The starting design is a 63-residue helical minibinder that lays its first and third helices against a DUF1456 domain-containing protein from Planctobacterium marinum. All structures and binding changes here are computed, with none measured in the lab.

Target: MLLNDIFRRLRFALSLDNKATIAVFKLVDHDLDEEYLMNMMKKEDESGFLPCRDKTLCLFLDGLIVKNRGKQEGGPAPGLMAGQRLSNNDILRKIKIAQSYQQEDMMKILQLANFKIGKSELSALFRKPDHRSYRACGDQLLRNFLQGMVKKHRPDARTS

Starting design: GLAEWLFRRAEERVAANPKRRPIDREEFLEPVARSGFSEADQRIAPELFRLILHNHFGVPLEN

Predicted structure:
């Protein structure tokens, strides 16, 4: 699953138009041009397509955290350090923080997408990677979570 | 494709210019003309390159 798809689905679920999206990036001191944003929204085979990079999606998610929860003094700097990758587990964790979801909210969101998960399985997704019970978040789980978010936040919208 | 080629060119430009000198509107015109990409791709490539340098790599725009 391309990071462009994750970014597009998040914008749709949260009803973020271009102006609101650019404002989210500005909260973490990142100037994003509307044309650059529109090029990331294009299909991969469409003229002018630009890939959404790990750094860009991370800045968006950290901007969402700032938007919804305010700046956290003493917390880590927004974005990724050089050479770092943004895992699906990182994406899911940052969404959970930005939306202030509890464990029960996360389970209900997945259930809206007909994806059943147990409490211990869900908790394993948020453990540190070196933990014995750590579980990598697969693309299917993340796709279903994003679909559940669409159903939660846009109950009248029909999605494929 | 074009986007991958442009990112590679932008990485090379950033590596060669550690002080991140502002984008010159003309600096990319000749490499694009010799690129071998389609006429449609060549037409959009300079602006995409400027967008990549500015938005991804933080290079200032020319005044």
């Amino acid at each position: 699953m391309l990071l462009n798809d994750i970014f597009r689905r998040l914008r749709f679920a949260l009803s973020l138009d271009n102006k609101a999206t650019i404002a989210v990036f500005k909260l973490v001191d990142h100037d994003l041009d509307e044309e650059y944003l529109m090029n990331m929204m294009k299909k991969e085979d469409e003229s002018g397509f630009l890939p959404c990079r790990d750094k860009t999606l991370c800045l968006f998610l950290d901007g969402l955290i700032v938007k919804n929860r305010g700046k956290q003094e003493g917390g880590p700097a927004p974005g990724l350090m050089a050479g770092q990758r943004l895992s699906n587990n990182d994406i899911l964790r940052k969404i959970k923080i930005a939306q202030s979801y509890q464990q029960e909210d996360m389970m209900k969101i997945l259930q809206l997408a007909n994806f059943k998960i147990g409490k211990s399985e869900l908790s394993a997704l948020f453990r540190k990677p070196d933990h014995r019970s750590y579980r990598a978040c697969g693309d299917q789980l993340l796709r279903n979570f994003l679909q559940g978010m669409v159903k939660k936040h846009r109950p009248d919208a029909r999605t494929s | 494709g074009l986007a991958e080629w442009l990112f590679r060119r932008a990485e090379e430009r950033v590596a060669a210019n550690p002080k991140r000198r502002p984008i010159d509107r003309e600096e990319f015109l000749e490499p694009v003309a010799r690129s071998g990409f389609s006429e449609a791709d060549q037409r959009i490539a300079p602006e995409l390159f400027r967008l990549i340098l500015h938005n991804h790599f933080g290079v200032p725009l020319e005044n």

In the first helix, binder Phe7 rests on target Pro51 and Arg53. In the third, Leu48 and Ile52 cover target Leu50, Leu51 leans on target Glu35, and Asn55 and His56 supply hydrogen bonds. Every edit below is to the binder.

Binder His54, in the third helix, only grazes target Asp33. Would p.His54Lys tighten or loosen the predicted grip? Tighten it. Lysine packs against Asp33 and forms a salt bridge, probably helped by its longer reach and dependable positive charge. Binder Ala3 also settles onto target Leu50. This variant becomes the current lead.

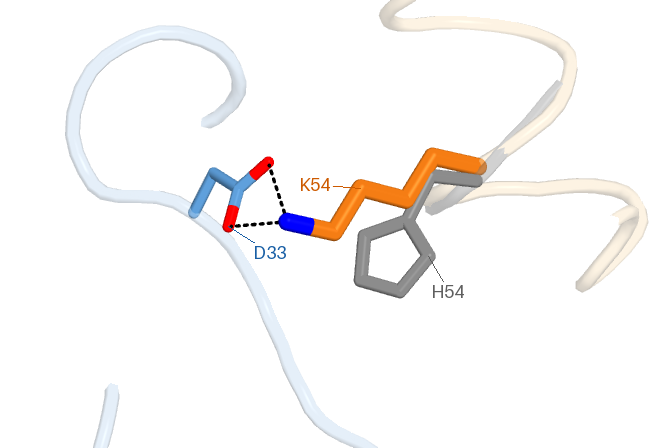
The p.His54Lys edit beside target Asp33, with the old side chain gray, the new one orange and target residues blue. Dashes in these pictures mark polar contacts in a single prediction; the text counts only contacts that most of the models share.

Binder Ile44 brushes target Ser47 and Gly48, while Leu51 rests on target Glu35. Does a variant with p.Ile44Thr and p.Leu51Asp hold on more tightly? Seemingly not; its modelled grip loosens sharply. Thr44 makes no lasting contact, and Asp51 packs on target Tyr36 instead. An acid near target Asp33 and Glu35 may be unwelcome, though either edit could be responsible.

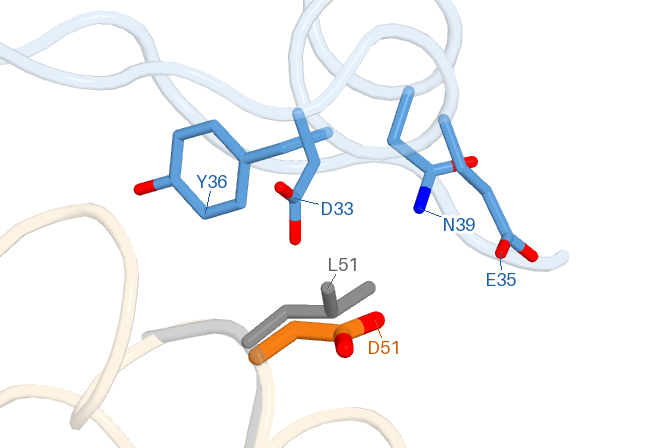
The p.Leu51Asp edit near target Asp33, Glu35, Tyr36 and Asn39.

Binder Ala3, in the first helix, sits on target Leu50 and Pro51. Is p.Ala3Gly likely to harm binding? No, it is predicted to be about neutral. Glycine only skims target Phe49, Leu50 and Pro51, so the methyl group apparently adds little. The current lead keeps alanine.

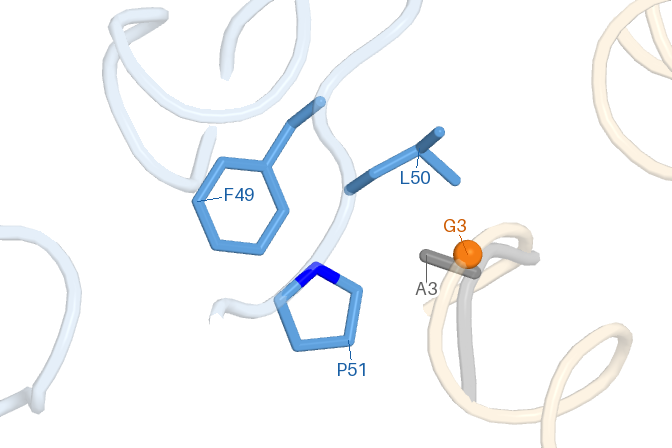
The p.Ala3Gly edit beside target Phe49, Leu50 and Pro51.

Now pair p.Ala3Gly with p.Asp24Ser, at a loop position with no lasting target contact. Gain, loss or no change? A predicted gain. Ser24 also stays clear of the target, while binder Glu4 now packs on target Pro51. Since glycine alone changed little, serine seems to make the difference, perhaps only in this pairing, and its contacts cannot say why. Both edits join the current lead.

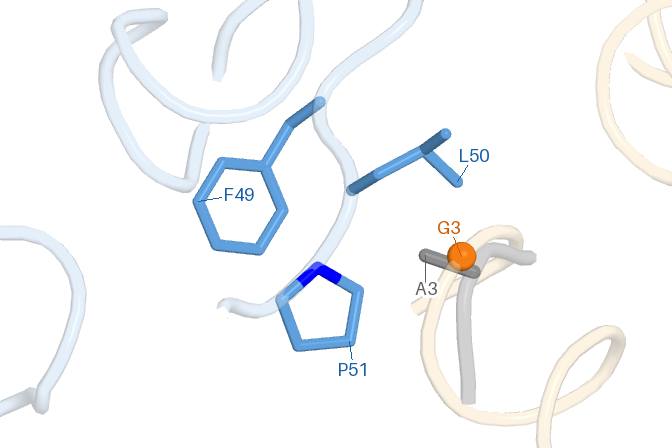
The p.Ala3Gly edit in the paired variant, with target Phe49, Leu50 and Pro51.

Binder Phe7 lies against target Pro51 and Arg53. Would p.Phe7Val tighten or loosen the grip? Loosen it greatly, in the prediction. Valine reaches the same residues, but likely cannot replace a broad aromatic face against a proline ring and an arginine side chain.

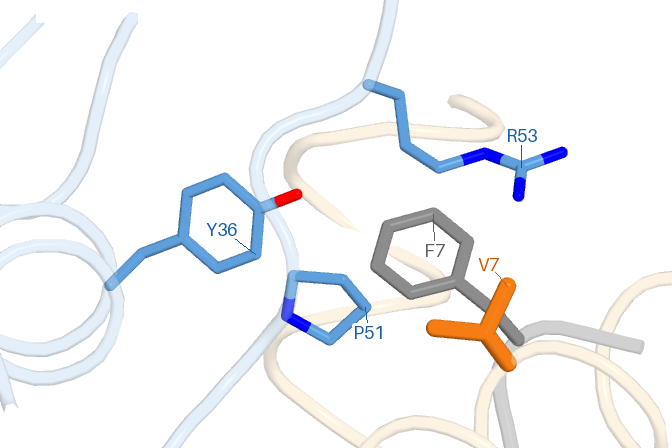
The p.Phe7Val edit near target Tyr36, Pro51 and Arg53.

Take Phe7 again, along with binder Leu48, which covers target Gly48 and Leu50. Does combining p.Phe7His and p.Leu48Trp give a firmer hold? Seemingly not; predicted binding falls steeply. No reliable placement on the target emerges. Histidine's polarity, tryptophan's bulk or both could be the cause.

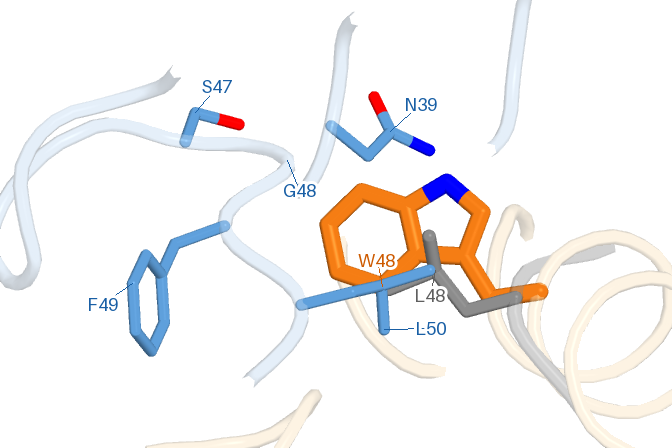
The p.Leu48Trp edit near target Asn39, Ser47, Gly48, Phe49 and Leu50.

Binder Ile52 also presses on target Leu50. Is p.Ile52Asn likely to be harmful? Yes, the expected harm is large. Asparagine makes only glancing contact with target Tyr36 and Leu50. Binder Glu4 and Phe7 slip off target Pro51, and Arg8 comes near the similarly charged target Arg53. The nonpolar contact at position 52 probably helps seat both helices.

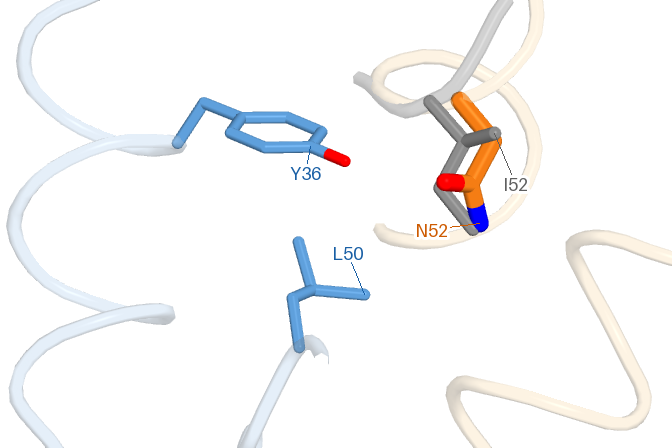
The p.Ile52Asn edit beside target Tyr36 and Leu50.

Binder Pro31, in the second helix, has no lasting target contact, and Glu47, in the third, lies near target Glu35. Gain, loss or no change from p.Pro31Glu with p.Glu47Asn? A computed gain. Glu31 stays off the target, while Asn47 hydrogen-bonds to Glu35. Trading repulsion for a hydrogen bond is a plausible explanation, although neither edit is tested alone. The current lead takes both.

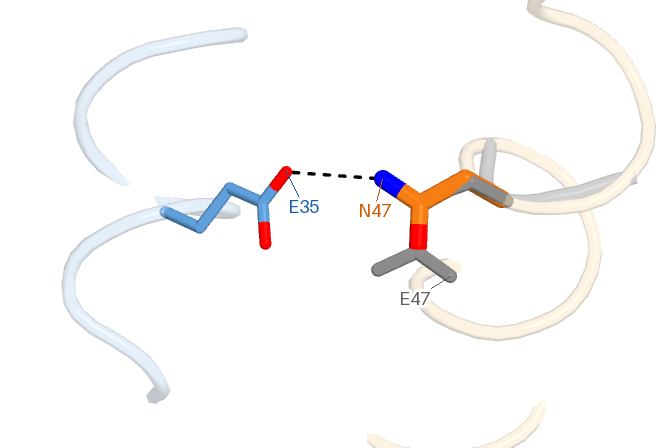
The p.Glu47Asn edit beside target Glu35.

Binder Leu48 covers target Gly48 and Leu50, and Lys54 pairs with target Asp33. Would p.Leu48His with p.Lys54Ala tighten or loosen the modelled grip? Loosen it considerably. His48 keeps its neighbours and adds a hydrogen bond to the Gly48 backbone, but Ala54 loses touch with the target. The missing salt bridge and a polar ring against Leu50 may each contribute.

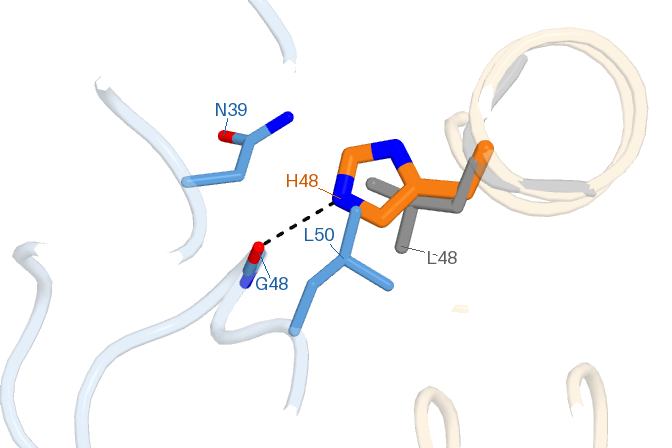
The p.Leu48His edit near target Asn39, Gly48 and Leu50.

Binder Arg50 just reaches target Glu35. Binder Asn55 hydrogen-bonds to target His30 and to Asp33's backbone and side chain, and rests on target Tyr36. Does a variant with p.Arg50Lys and p.Asn55His hold more tightly? Seemingly not; its predicted hold is far weaker. Lys50 has no lasting contact. His55 bonds to the backbone of target Asp31 and Asp33, but the bonds to His30 and the Asp33 side chain disappear, and binder His56 leaves target Lys55. The ring may fit this loop less well than an amide, though the edits cannot be separated.

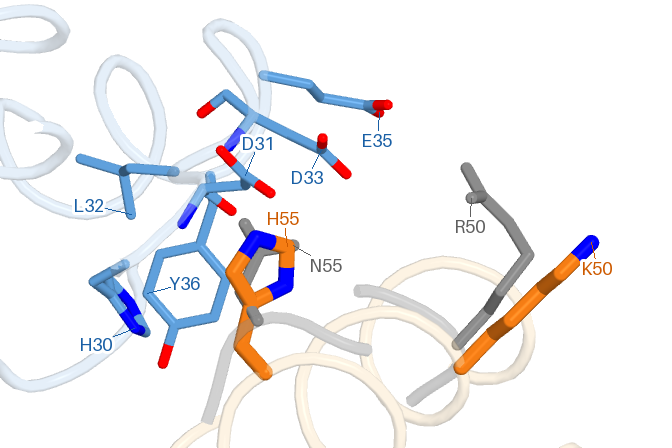
The p.Asn55His and p.Arg50Lys edits near target His30, Asp31, Leu32, Asp33, Glu35 and Tyr36.

Binder Glu4 rests on target Pro51. Is p.Glu4Phe likely to hurt binding? Yes, it is predicted to hurt badly. The variant finds no dependable position on the target, so contacts offer no explanation. Perhaps the ring crowds this spot, or glutamate's charge suits nearby target Arg53.

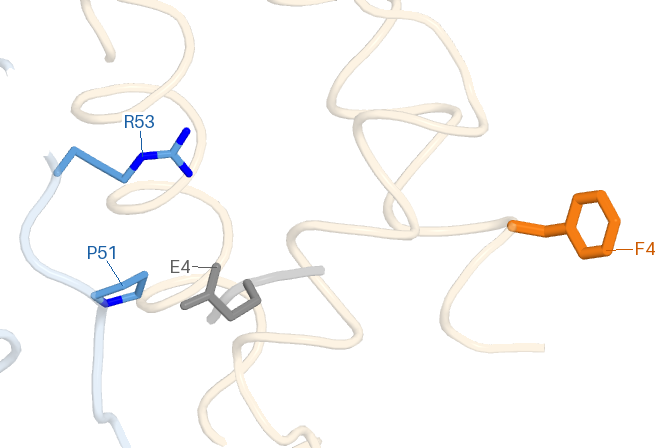
The p.Glu4Phe variant laid onto the earlier design's pose, with target Pro51 and Arg53.

Binder Asn55 engages target His30, Asp33 and Tyr36, while His56 lies on target Arg53 and Lys55, bonding to the latter through its backbone. Gain, loss or no change from p.Asn55Asp with p.His56Arg? A large predicted loss. Asp55 retains His30 and Tyr36 but loses Asp33, and Arg56 sits near Arg53. Each edit brings like charges together, which may outweigh a new salt bridge from binder Arg50 to target Glu35.

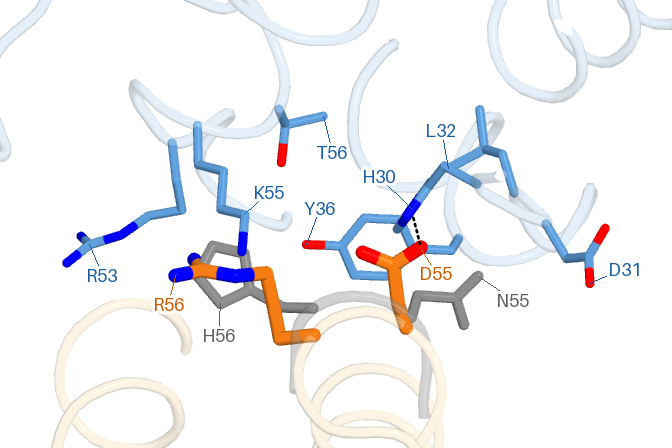
The p.Asn55Asp and p.His56Arg edits near target His30, Asp31, Leu32, Tyr36, Arg53, Lys55 and Thr56.

Binder Asn47 hydrogen-bonds to target Glu35. Would p.Asn47Arg tighten or loosen the predicted grip? Neither, likely. Arginine packs on Glu35 and forms a salt bridge, yet brings no clear benefit. Avoiding repulsion here may matter more than adding attraction. Asparagine stays.

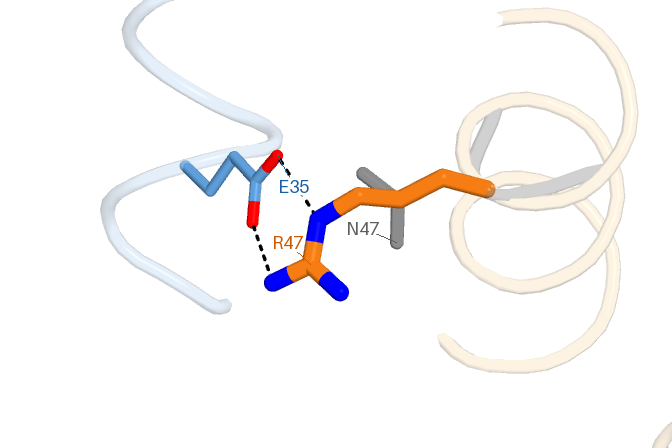
The p.Asn47Arg edit beside target Glu35.

Binder Phe7 meets target Pro51 and Arg53, and Leu51 meets target Glu35. Does a variant with p.Phe7Arg and p.Leu51Ile hold more tightly? Seemingly not; its computed grip is much looser, and its placement is uncertain. Arginine could repel Arg53, and isoleucine's branching could alter the packing, but neither effect is isolated.

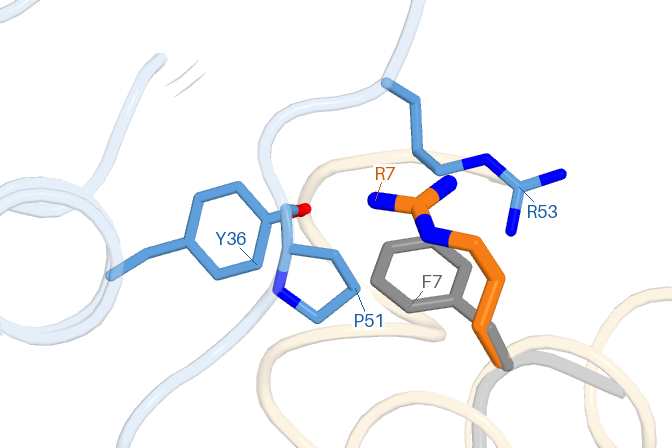
The p.Phe7Arg variant laid onto the earlier design's pose, with target Tyr36, Pro51 and Arg53.

Binder Leu48 and Ile52 share target Leu50, with Leu48 also on target Gly48. Is p.Leu48Phe with p.Ile52Met likely to be harmful? Yes, strongly so in the prediction. Both new side chains remain hydrophobic and keep the same partners, so contacts alone do not explain the drop. Shape probably matters at one or both positions.

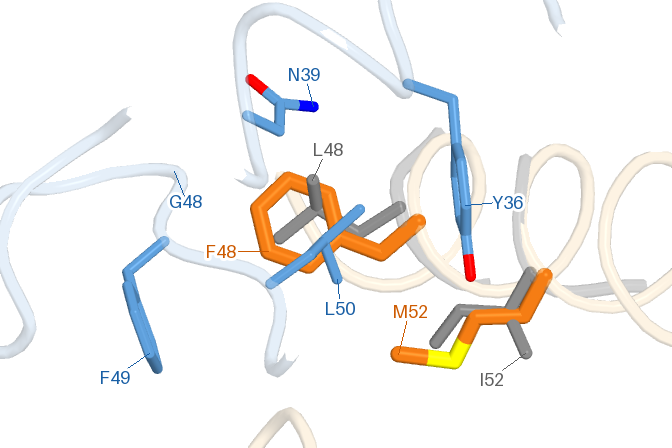
The p.Leu48Phe and p.Ile52Met edits near target Tyr36, Asn39, Gly48, Phe49 and Leu50.

Consider Leu48, on target Gly48 and Leu50, together with Asn55, on target His30, Asp33 and Tyr36. Gain, loss or no change from p.Leu48Trp with p.Asn55Glu? A heavy predicted loss, with no trustworthy bound arrangement. Tryptophan may be too large, and glutamate may be repelled by Asp33.

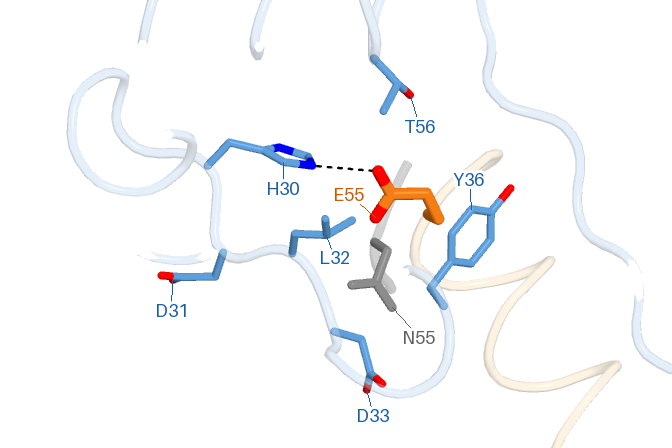
The p.Asn55Glu edit near target His30, Asp31, Leu32, Asp33, Tyr36 and Thr56.

The best design overall carries p.Ala3Gly, p.Asp24Ser, p.Pro31Glu, p.Glu47Asn and p.His54Lys. It is predicted to bind far better than the start, with a confidently modelled interface.

Final design: GLGEWLFRRAEERVAANPKRRPISREEFLEEVARSGFSEADQRIAPNLFRLILKNHFGVPLEN

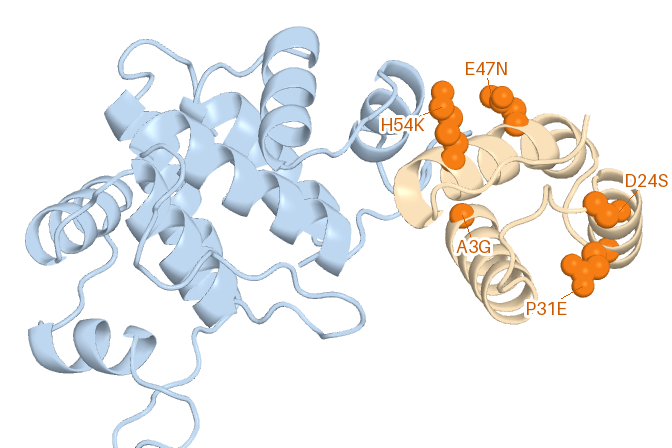
The whole final complex, with the target pale blue, the binder pale orange and side chains that differ from the start as orange spheres.

What, then, does this target want? Around its Gly48 to Arg53 loop, the predictions favor closely fitted packing from binder Phe7, Leu48 and Ile52, with Glu4 beside target Pro51 and His56 against target Arg53 and Lys55. On its acidic side, they favor binder Lys54 and Asn55 at target Asp33, and Leu51 plus asparagine or arginine at position 47 facing target Glu35.

They disfavor a small valine at binder position 7, a polar asparagine at 52 and a bulky phenylalanine at 4. Less certainly, since the evidence comes from paired edits, they argue against rings at 48, replacing Asn55, acids facing target Asp33 or Glu35, and positive charges facing target Arg53.